Recognition of a Clostridium transglutaminase-like domain by a helical minibinder

The starting design was a 69-residue minibinder of four helices, with no well-defined position on its target, a transglutaminase-like domain-containing protein from Clostridium. All structures and effects on binding described here were estimates from a computer model, and none was measured.

Target sequence: MFKDYCDFNRECIINLVGNITQGEYGINKIQKIFLIAKNNIEYDMFCNLQYASETLVFARGDNLDKTLLLYTLLISEGFDCNLCYAVVKDNSKLISKSGKNIKWFYVTVNYFGKLIELDCSFDRSFMNAAKIRYISKGVDFKLENYIYENEKLFNVVKRYSINMEERNDEFYEFACTSY

Starting binder sequence: KPKTLEEKKEYLIERFKEVPKRNPEYAEFAKDAMKIIREIKTDEDLKEFRFGPGGLADLFEEFRRRKAQ

Co-folded model of the target and the binder:
């Protein structure tokens, strides 16, 4: 099941978030958790699927690894969030080596009726080295707002929500399948 | 993607070798984890270390608790 990878009843996850976000609440807490997953974990497209605890210990992960970590940290603090993905065309060919459309995972948080979209995939150092810019303001960090060489990094084809309660004994195969 | 037991172990050991560079405070845990991985002889035991009770995540949290004293 999807939640088998995201259901971390691990004290290391709970204690880490509690220690780092002490005294924070609301939108500020969501943003602090987001920045941990984004900038404290290096983007590495060659990582394999791993648990949130492994991602924390290694401090490296791919798009899915980092998204699973962000989801786990947010649910450990009681936020109402979902795991989602978009099928995207990578206009840069930096991310999709094959040129095929790929799955790009992200988190949405429902905060008192406001939907906050959070893509934590690229750390600051990777964005600088790859010359990827982010062009929007606010509490969201949306995958469609990346710019590479004055063009959109991703063209979104379609978006999906993942049902965390659905049985999917092949979640790993689903997550790794490219289009 | 690693497929054999030895390839899977090598992948994990290479990840743990990077830990001291990024998180020096976890260097002793990484050394202990690599020692355990080197002694694993089956895919099932490796899966139990990675994903099972008493495995990687629980050992890491125990390590963190001891350092916090």
């Amino acid at each position: 099941m999807f939640k088998d990878y995201c259901d971390f009843n691990r004290e290391c996850i709970i204690n880490l978030v509690g220690n780092i976000t002490q005294g924070e609440y609301g939108i500020n807490k969501i943003q602090k958790i987001f920045l941990i997953a984004k900038n404290n974990i290096e983007y590495d497209m060659f990582c394999n699927l791993q648990y949130a605890s492994e991602t924390l210990v290694f401090a490296r992960g791919d798009n899915l690894d980092k998204t699973l970590l962000l989801y786990t940290l947010l649910i450990s603090e009681g936020f109402d969030c979902n795991l989602c993905y978009a099928v995207v065309k990578d206009n840069s060919k930096l991310i999709s080596k094959s040129g095929k459309n790929i799955k790009w995972f992200y988190v949405t948080v429902n905060y008192f009726g406001k939907l906050i979209e959070l893509d934590c995939s690229f750390d600051r150092s990777f964005m600088n080295a790859a010359k990827i810019r982010y062009i929007s303001k606010g509490v969201d960090f949306k995958l469609e707002n990346y710019i590479y060489e004055n063009e959109k990094l991703f063209n979104v084809v379609k978006r999906y929500s993942i049902n965390m309660e659905e049985r999917n004994d092949e979640f790993y195969e689903f997550a790794c399948t490219s289009y | 993607k690693p497929k054999t037991l030895e390839e899977k172990k090598e992948y994990l050991i290479e990840r743990f070798k990077e830990v001291p560079k990024r998180n020096p405070e976890y260097a002793e845990f990484a050394k202990d984890a690599m020692k355990i991985i080197r002694e694993i002889k089956t895919d099932e035991d490796l899966k139990e270390f990675r994903f099972g009770p008493g495995g990687l995540a629980d050992l890491f949290e125990e390590f963190r608790r001891r350092k916090a004293q």

Each variant carried one or two substitutions in the binder and was compared with the parent sequence, meaning the best design up to that point.

The first variant, V19F in helix 1, had lower predicted affinity than the starting design. It exchanged a compact, branched side chain for an aromatic ring. Neither version could be placed reliably on the target, so no particular contact accounted for the decline.

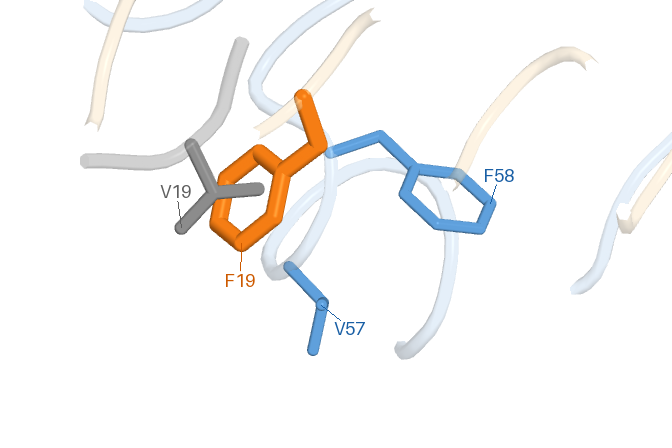
V19F near target V57 and F58, with the old side chain in gray, the new one in orange and target residues in blue. These views use one predicted model apiece and draw its polar contacts as dashes; a bond that most other predictions lack is treated as absent in the text.

R15L, also in helix 1, lowered predicted affinity. Leucine suits a helix, but it lacks the charge, reach and hydrogen-bond donors of arginine. With the binder's position still uncertain, it was unclear which of these mattered.

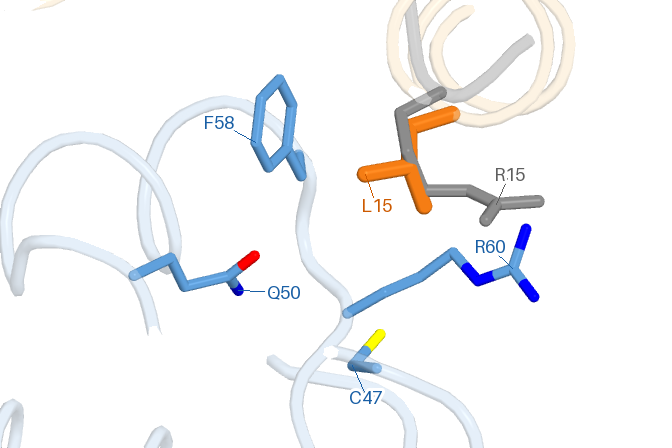
R15L with target C47, Q50, F58 and R60.

When R50Y in helix 3 was combined with E61N in helix 4, predicted affinity fell. The pair removed one positive and one negative charge, leaving the net charge unchanged. No dependable binding mode emerged, and the two effects could not be separated.

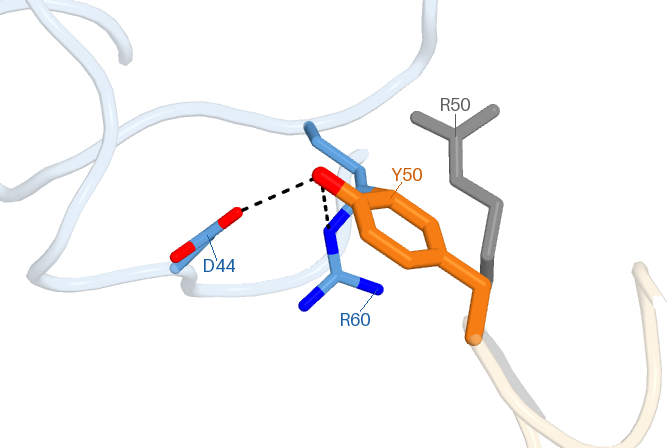
R50Y with target D44 and R60, the old binder superimposed on the new pose.

E61W alone gave lower predicted affinity. Tryptophan can bury a broad surface when it meets a complementary hollow, but introducing it in place of this glutamate left the binder without a settled position.

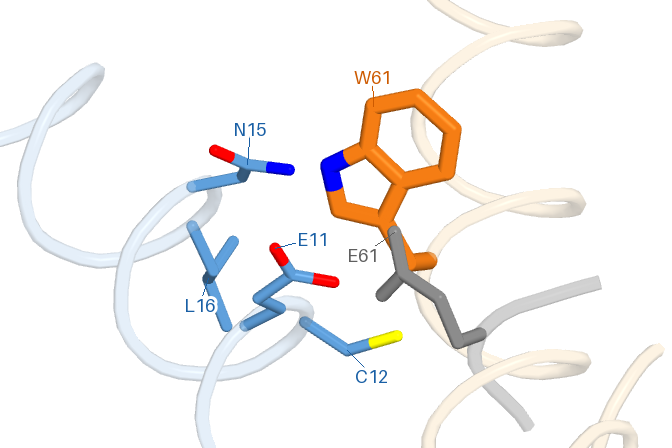
E61W with target E11, C12, N15 and L16.

For D58A, in helix 4, predicted affinity was lower. Alanine generally favors a helix more than aspartate does, although it gives up a carboxylate that could pair with a basic residue. The placement remained too uncertain to identify a lost partner.

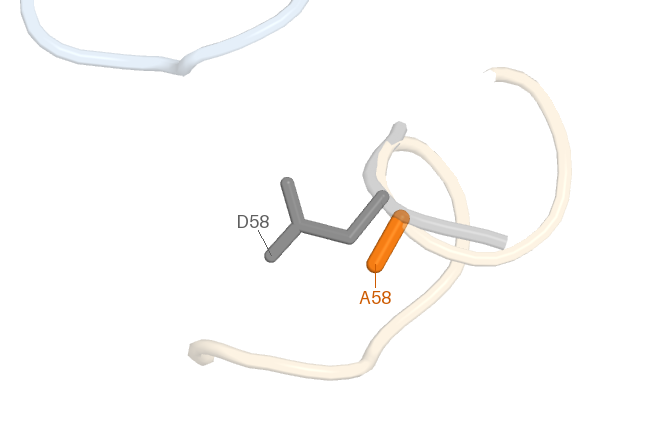
D58A, with the old binder superimposed on the new pose and no target residue near enough to be drawn.

Pairing R22S in helix 1 with E61W reduced predicted affinity, and again no orientation was convincing. Shortening the arginine to serine therefore did not turn the tryptophan into an advantage, though the serine's own effect was unknown.

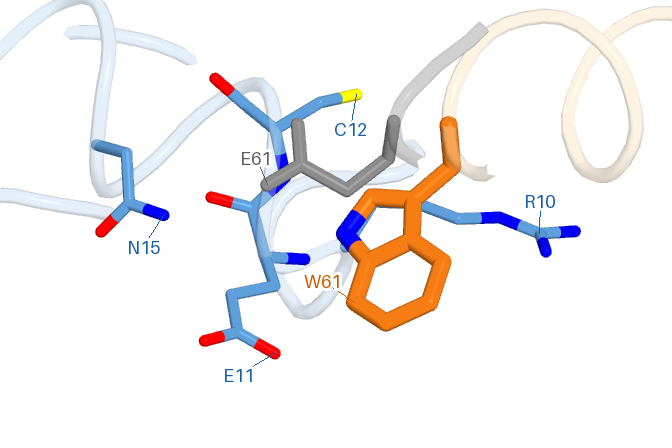
E61W in the double variant, with target R10, E11, C12 and N15.

F16Y, in helix 1, made predicted affinity far higher. The binder now took up a well-defined position, with its Y16 resting against target F58. Tyrosine retains the ring of phenylalanine and adds a hydroxyl group, which may have suited a site at the boundary between a nonpolar patch and water. No hydrogen bond from that hydroxyl to the target was apparent, however, and the local packing did not explain so large a gain. This variant became the parent sequence.

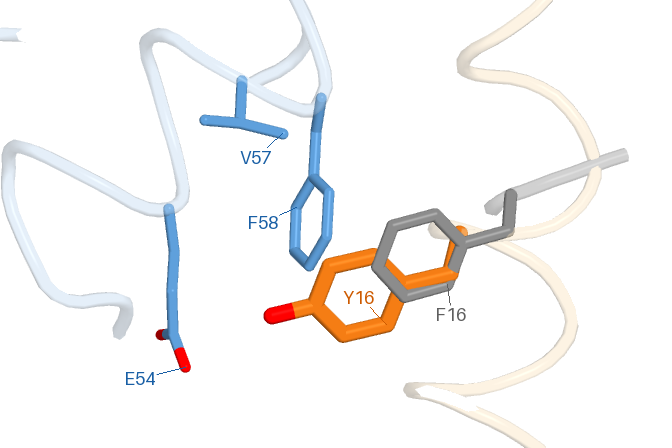
F16Y with target E54, V57 and F58.

With R15K and R50P together, predicted affinity was far lower. In the parent sequence, binder R15 lay against target F58 and R60, despite sharing the latter's charge, while binder R50 formed a salt bridge with target E54. The variant lost its defined position. Lysine keeps the charge but lacks the flat guanidinium group that packs well on rings and other arginines. Proline removes the charge and can distort a helix. Either change could have been responsible.

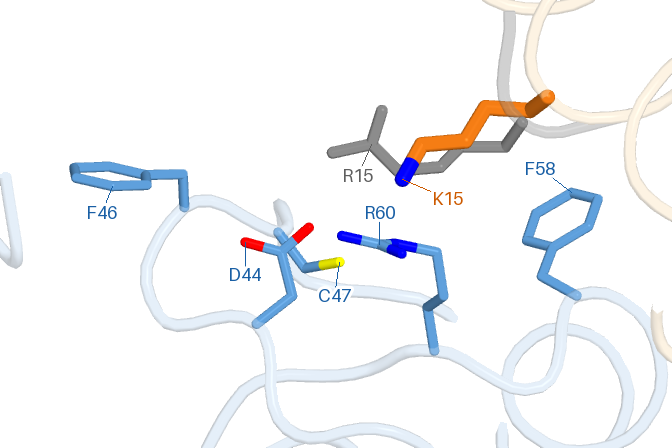
R15K with target D44, F46, C47, F58 and R60.

Y11L in helix 1 led to lower predicted affinity. The tyrosine had packed against target C47 and N48 and made hydrogen bonds to Q50 and the backbone of N48. With leucine, the binder's placement became uncertain. Since a leucine side chain cannot form hydrogen bonds, this polar target loop probably needed more than hydrophobic bulk.

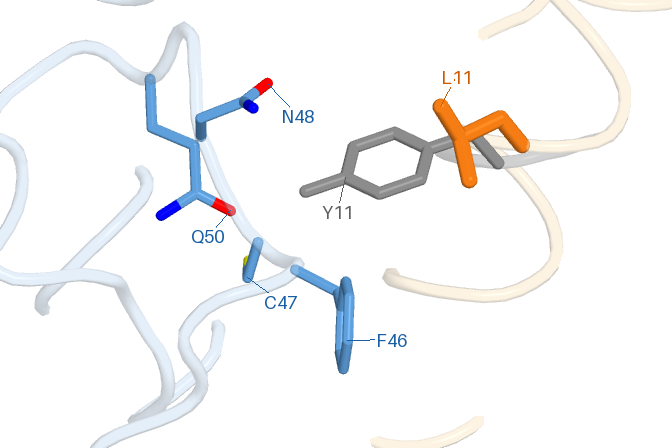
Y11L with target F46, C47, N48 and Q50.

The combination of R22N and R50L lowered predicted affinity sharply. Binder R22 had formed a salt bridge with target E42 while lying along target R60, and binder R50 had paired with target E54. Both replacements were shorter and neutral, and the docking became unreliable. Loss of the ion pairs was a plausible cause, although their separate worth was not established.

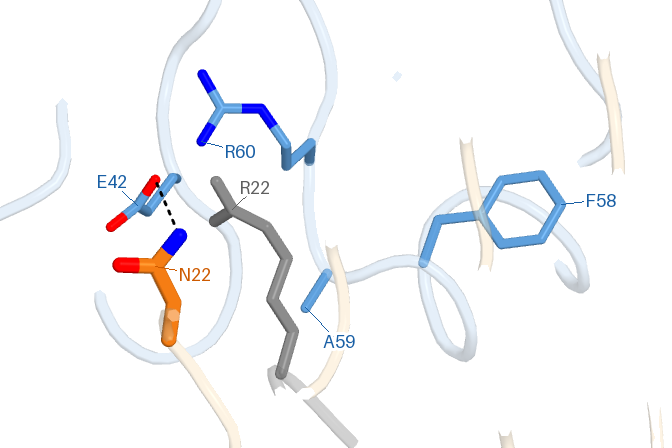
R22N with target E42, F58, A59 and R60.

Predicted affinity for the variant with Y26D and F29L was much lower. Binder Y26, in the loop after helix 1, had covered target C12 and V57, and binder F29 in helix 2 had also leaned on V57. Without these rings there was no clear binding mode. Aspartate is costly to bury against nonpolar groups and leucine offers less surface than phenylalanine, so both may have weakened the packing around V57.

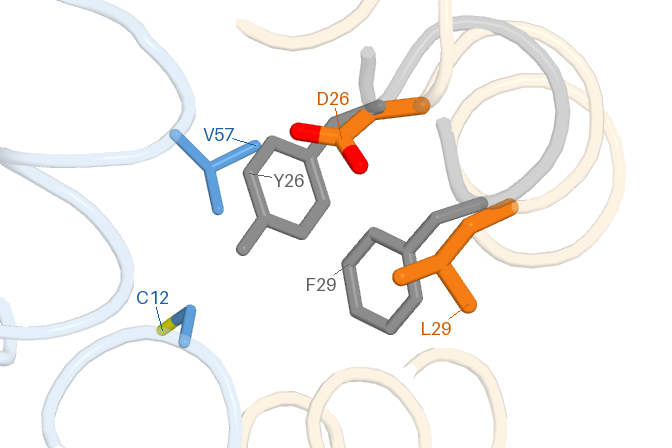
Y26D and F29L with target C12 and V57, the variant superimposed on the earlier design's pose.

Introducing K1R at the N terminus together with A57G in helix 4 raised predicted affinity. Binder position 1 only grazed target N48, and binder position 57 only brushed target R10, both before and after the change. Arginine preserved the positive charge and glycine removed a methyl group, but the contacts offered no explanation for the gain, and neither substitution could be credited alone. Both joined F16Y in the parent sequence.

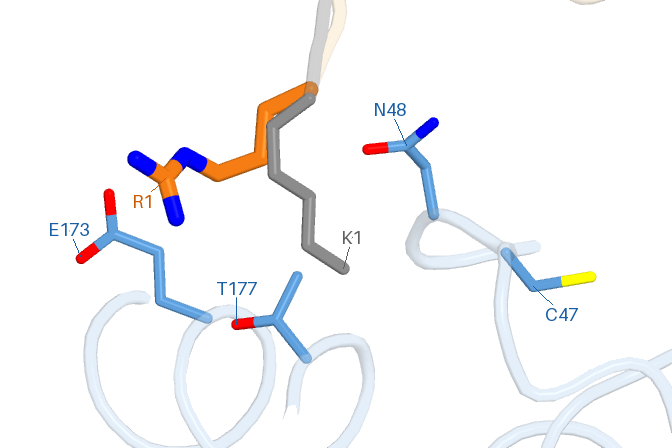
K1R with target C47, N48, E173 and T177.

L12I and R22I, both in helix 1, produced a steep drop in predicted affinity. Binder L12 had made only light contact with target E54 and F58, whereas binder R22 had supplied the salt bridge to target E42 and the packing against R60. The variant no longer had a clear orientation. The missing arginine may have been the greater loss, but isoleucine branches close to the backbone and could also have fitted this helix less well at either site.

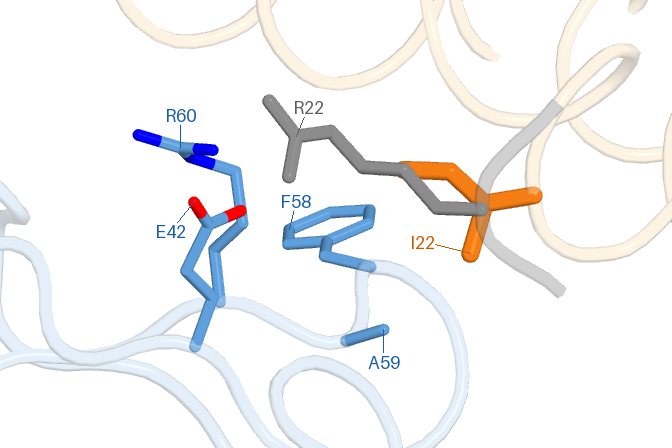
R22I with target E42, F58, A59 and R60.

A variant carrying R50Y and F60Y had far lower predicted affinity. Binder F60 in helix 4 had nestled among target R10, C12, S53 and V57, and binder R50 had held the salt bridge to target E54. The binding mode became uncertain. Tyrosine could not replace that ion pair, and a hydroxyl at position 60 may have been crowded or deprived of water. The same small change that had helped at position 16 was thus part of a loss here, though its share was unknown.

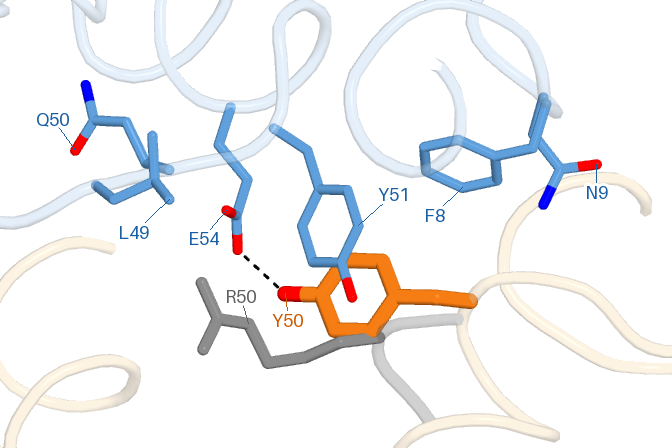
R50Y with target F8, N9, L49, Q50, Y51 and E54.

With F51L in the loop after helix 3 and L59K in helix 4, predicted affinity was higher. Binder F51 had packed against target Y5 and Y51. Leucine kept the contact with Y51, gave up Y5 and formed a hydrogen bond through its backbone to target R10, suggesting that the smaller side chain let the loop settle differently. Binder position 59 had no persistent target contact as either leucine or lysine. Farther away, binder R1 gained packing against target Y172 and a salt bridge with E173. The benefit could not be assigned to one substitution, and both entered the parent sequence.

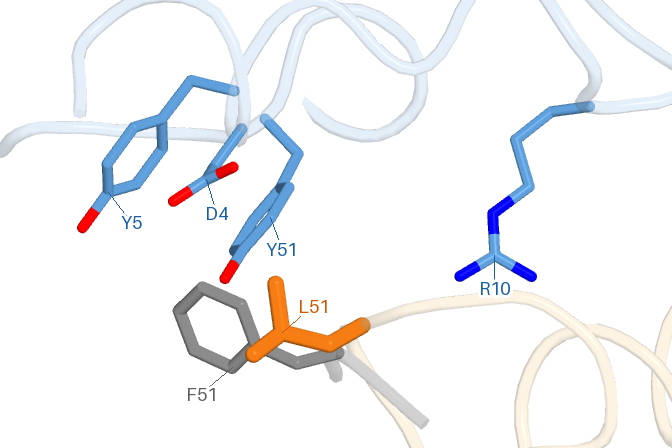
F51L with target D4, Y5, R10 and Y51.

R22L combined with K31E in helix 2 left predicted affinity far lower. Binder L22 still packed against target R60, but the salt bridge to E42 was gone, and binder position 31 made no lasting contact before or after. Elsewhere, binder F60 gained packing on target V57, while binder R1 lost its salt bridge to target E173, binder R15 left target R60 and binder Y26 left target C12. Packing at position 22 apparently could not stand in for the ion pair, although the charge reversal at position 31 may have contributed indirectly.

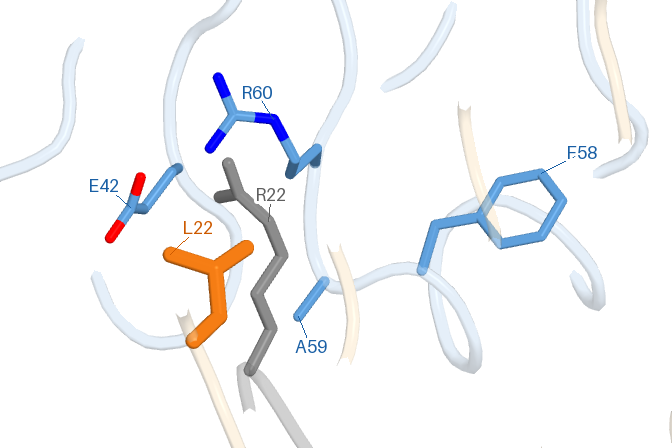
R22L with target E42, F58, A59 and R60.

The best design overall carried K1R, F16Y, F51L, A57G and L59K. It had a confidently modelled interface and far higher predicted affinity than the starting design.

Final binder sequence: RPKTLEEKKEYLIERYKEVPKRNPEYAEFAKDAMKIIREIKTDEDLKEFRLGPGGLGDKFEEFRRRKAQ

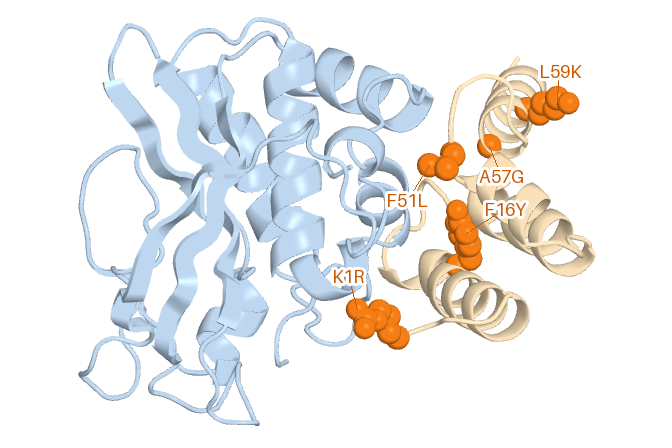
The final complex, with the target in pale blue, the binder in pale orange and side chains that differ from the start as orange spheres.

Taken together, the predictions favored a nonpolar and aromatic cover over target V57 and F58. Binder L12, Y16, V19, Y26 and F29 provided it, with tyrosine at position 16 the one substitution shown to help on its own. Around this center they favored hydrogen-bonding groups: binder Y11 for target N48 and Q50, binder R15 for the backbone of target F46, and binder N23 for the backbone of target L56 and V57. Binder L51 added a compact side chain against target Y51.

At the margins, the predictions favored complementary charges. Binder R22, R50 and R1 paired with target E42, E54 and E173, respectively, and binder D58 paired with target R10, beside which binder E61 also packed. Leucine at position 11 was disfavored, as were V19F, R15L, D58A and E61W, though those four were tried only before the binder had a defined position. The predictions also argued against removing the arginines at 22 and 50, losing the rings at 26 and 29, or adding a hydroxyl at 60, with the caution that each of these changes was made alongside another.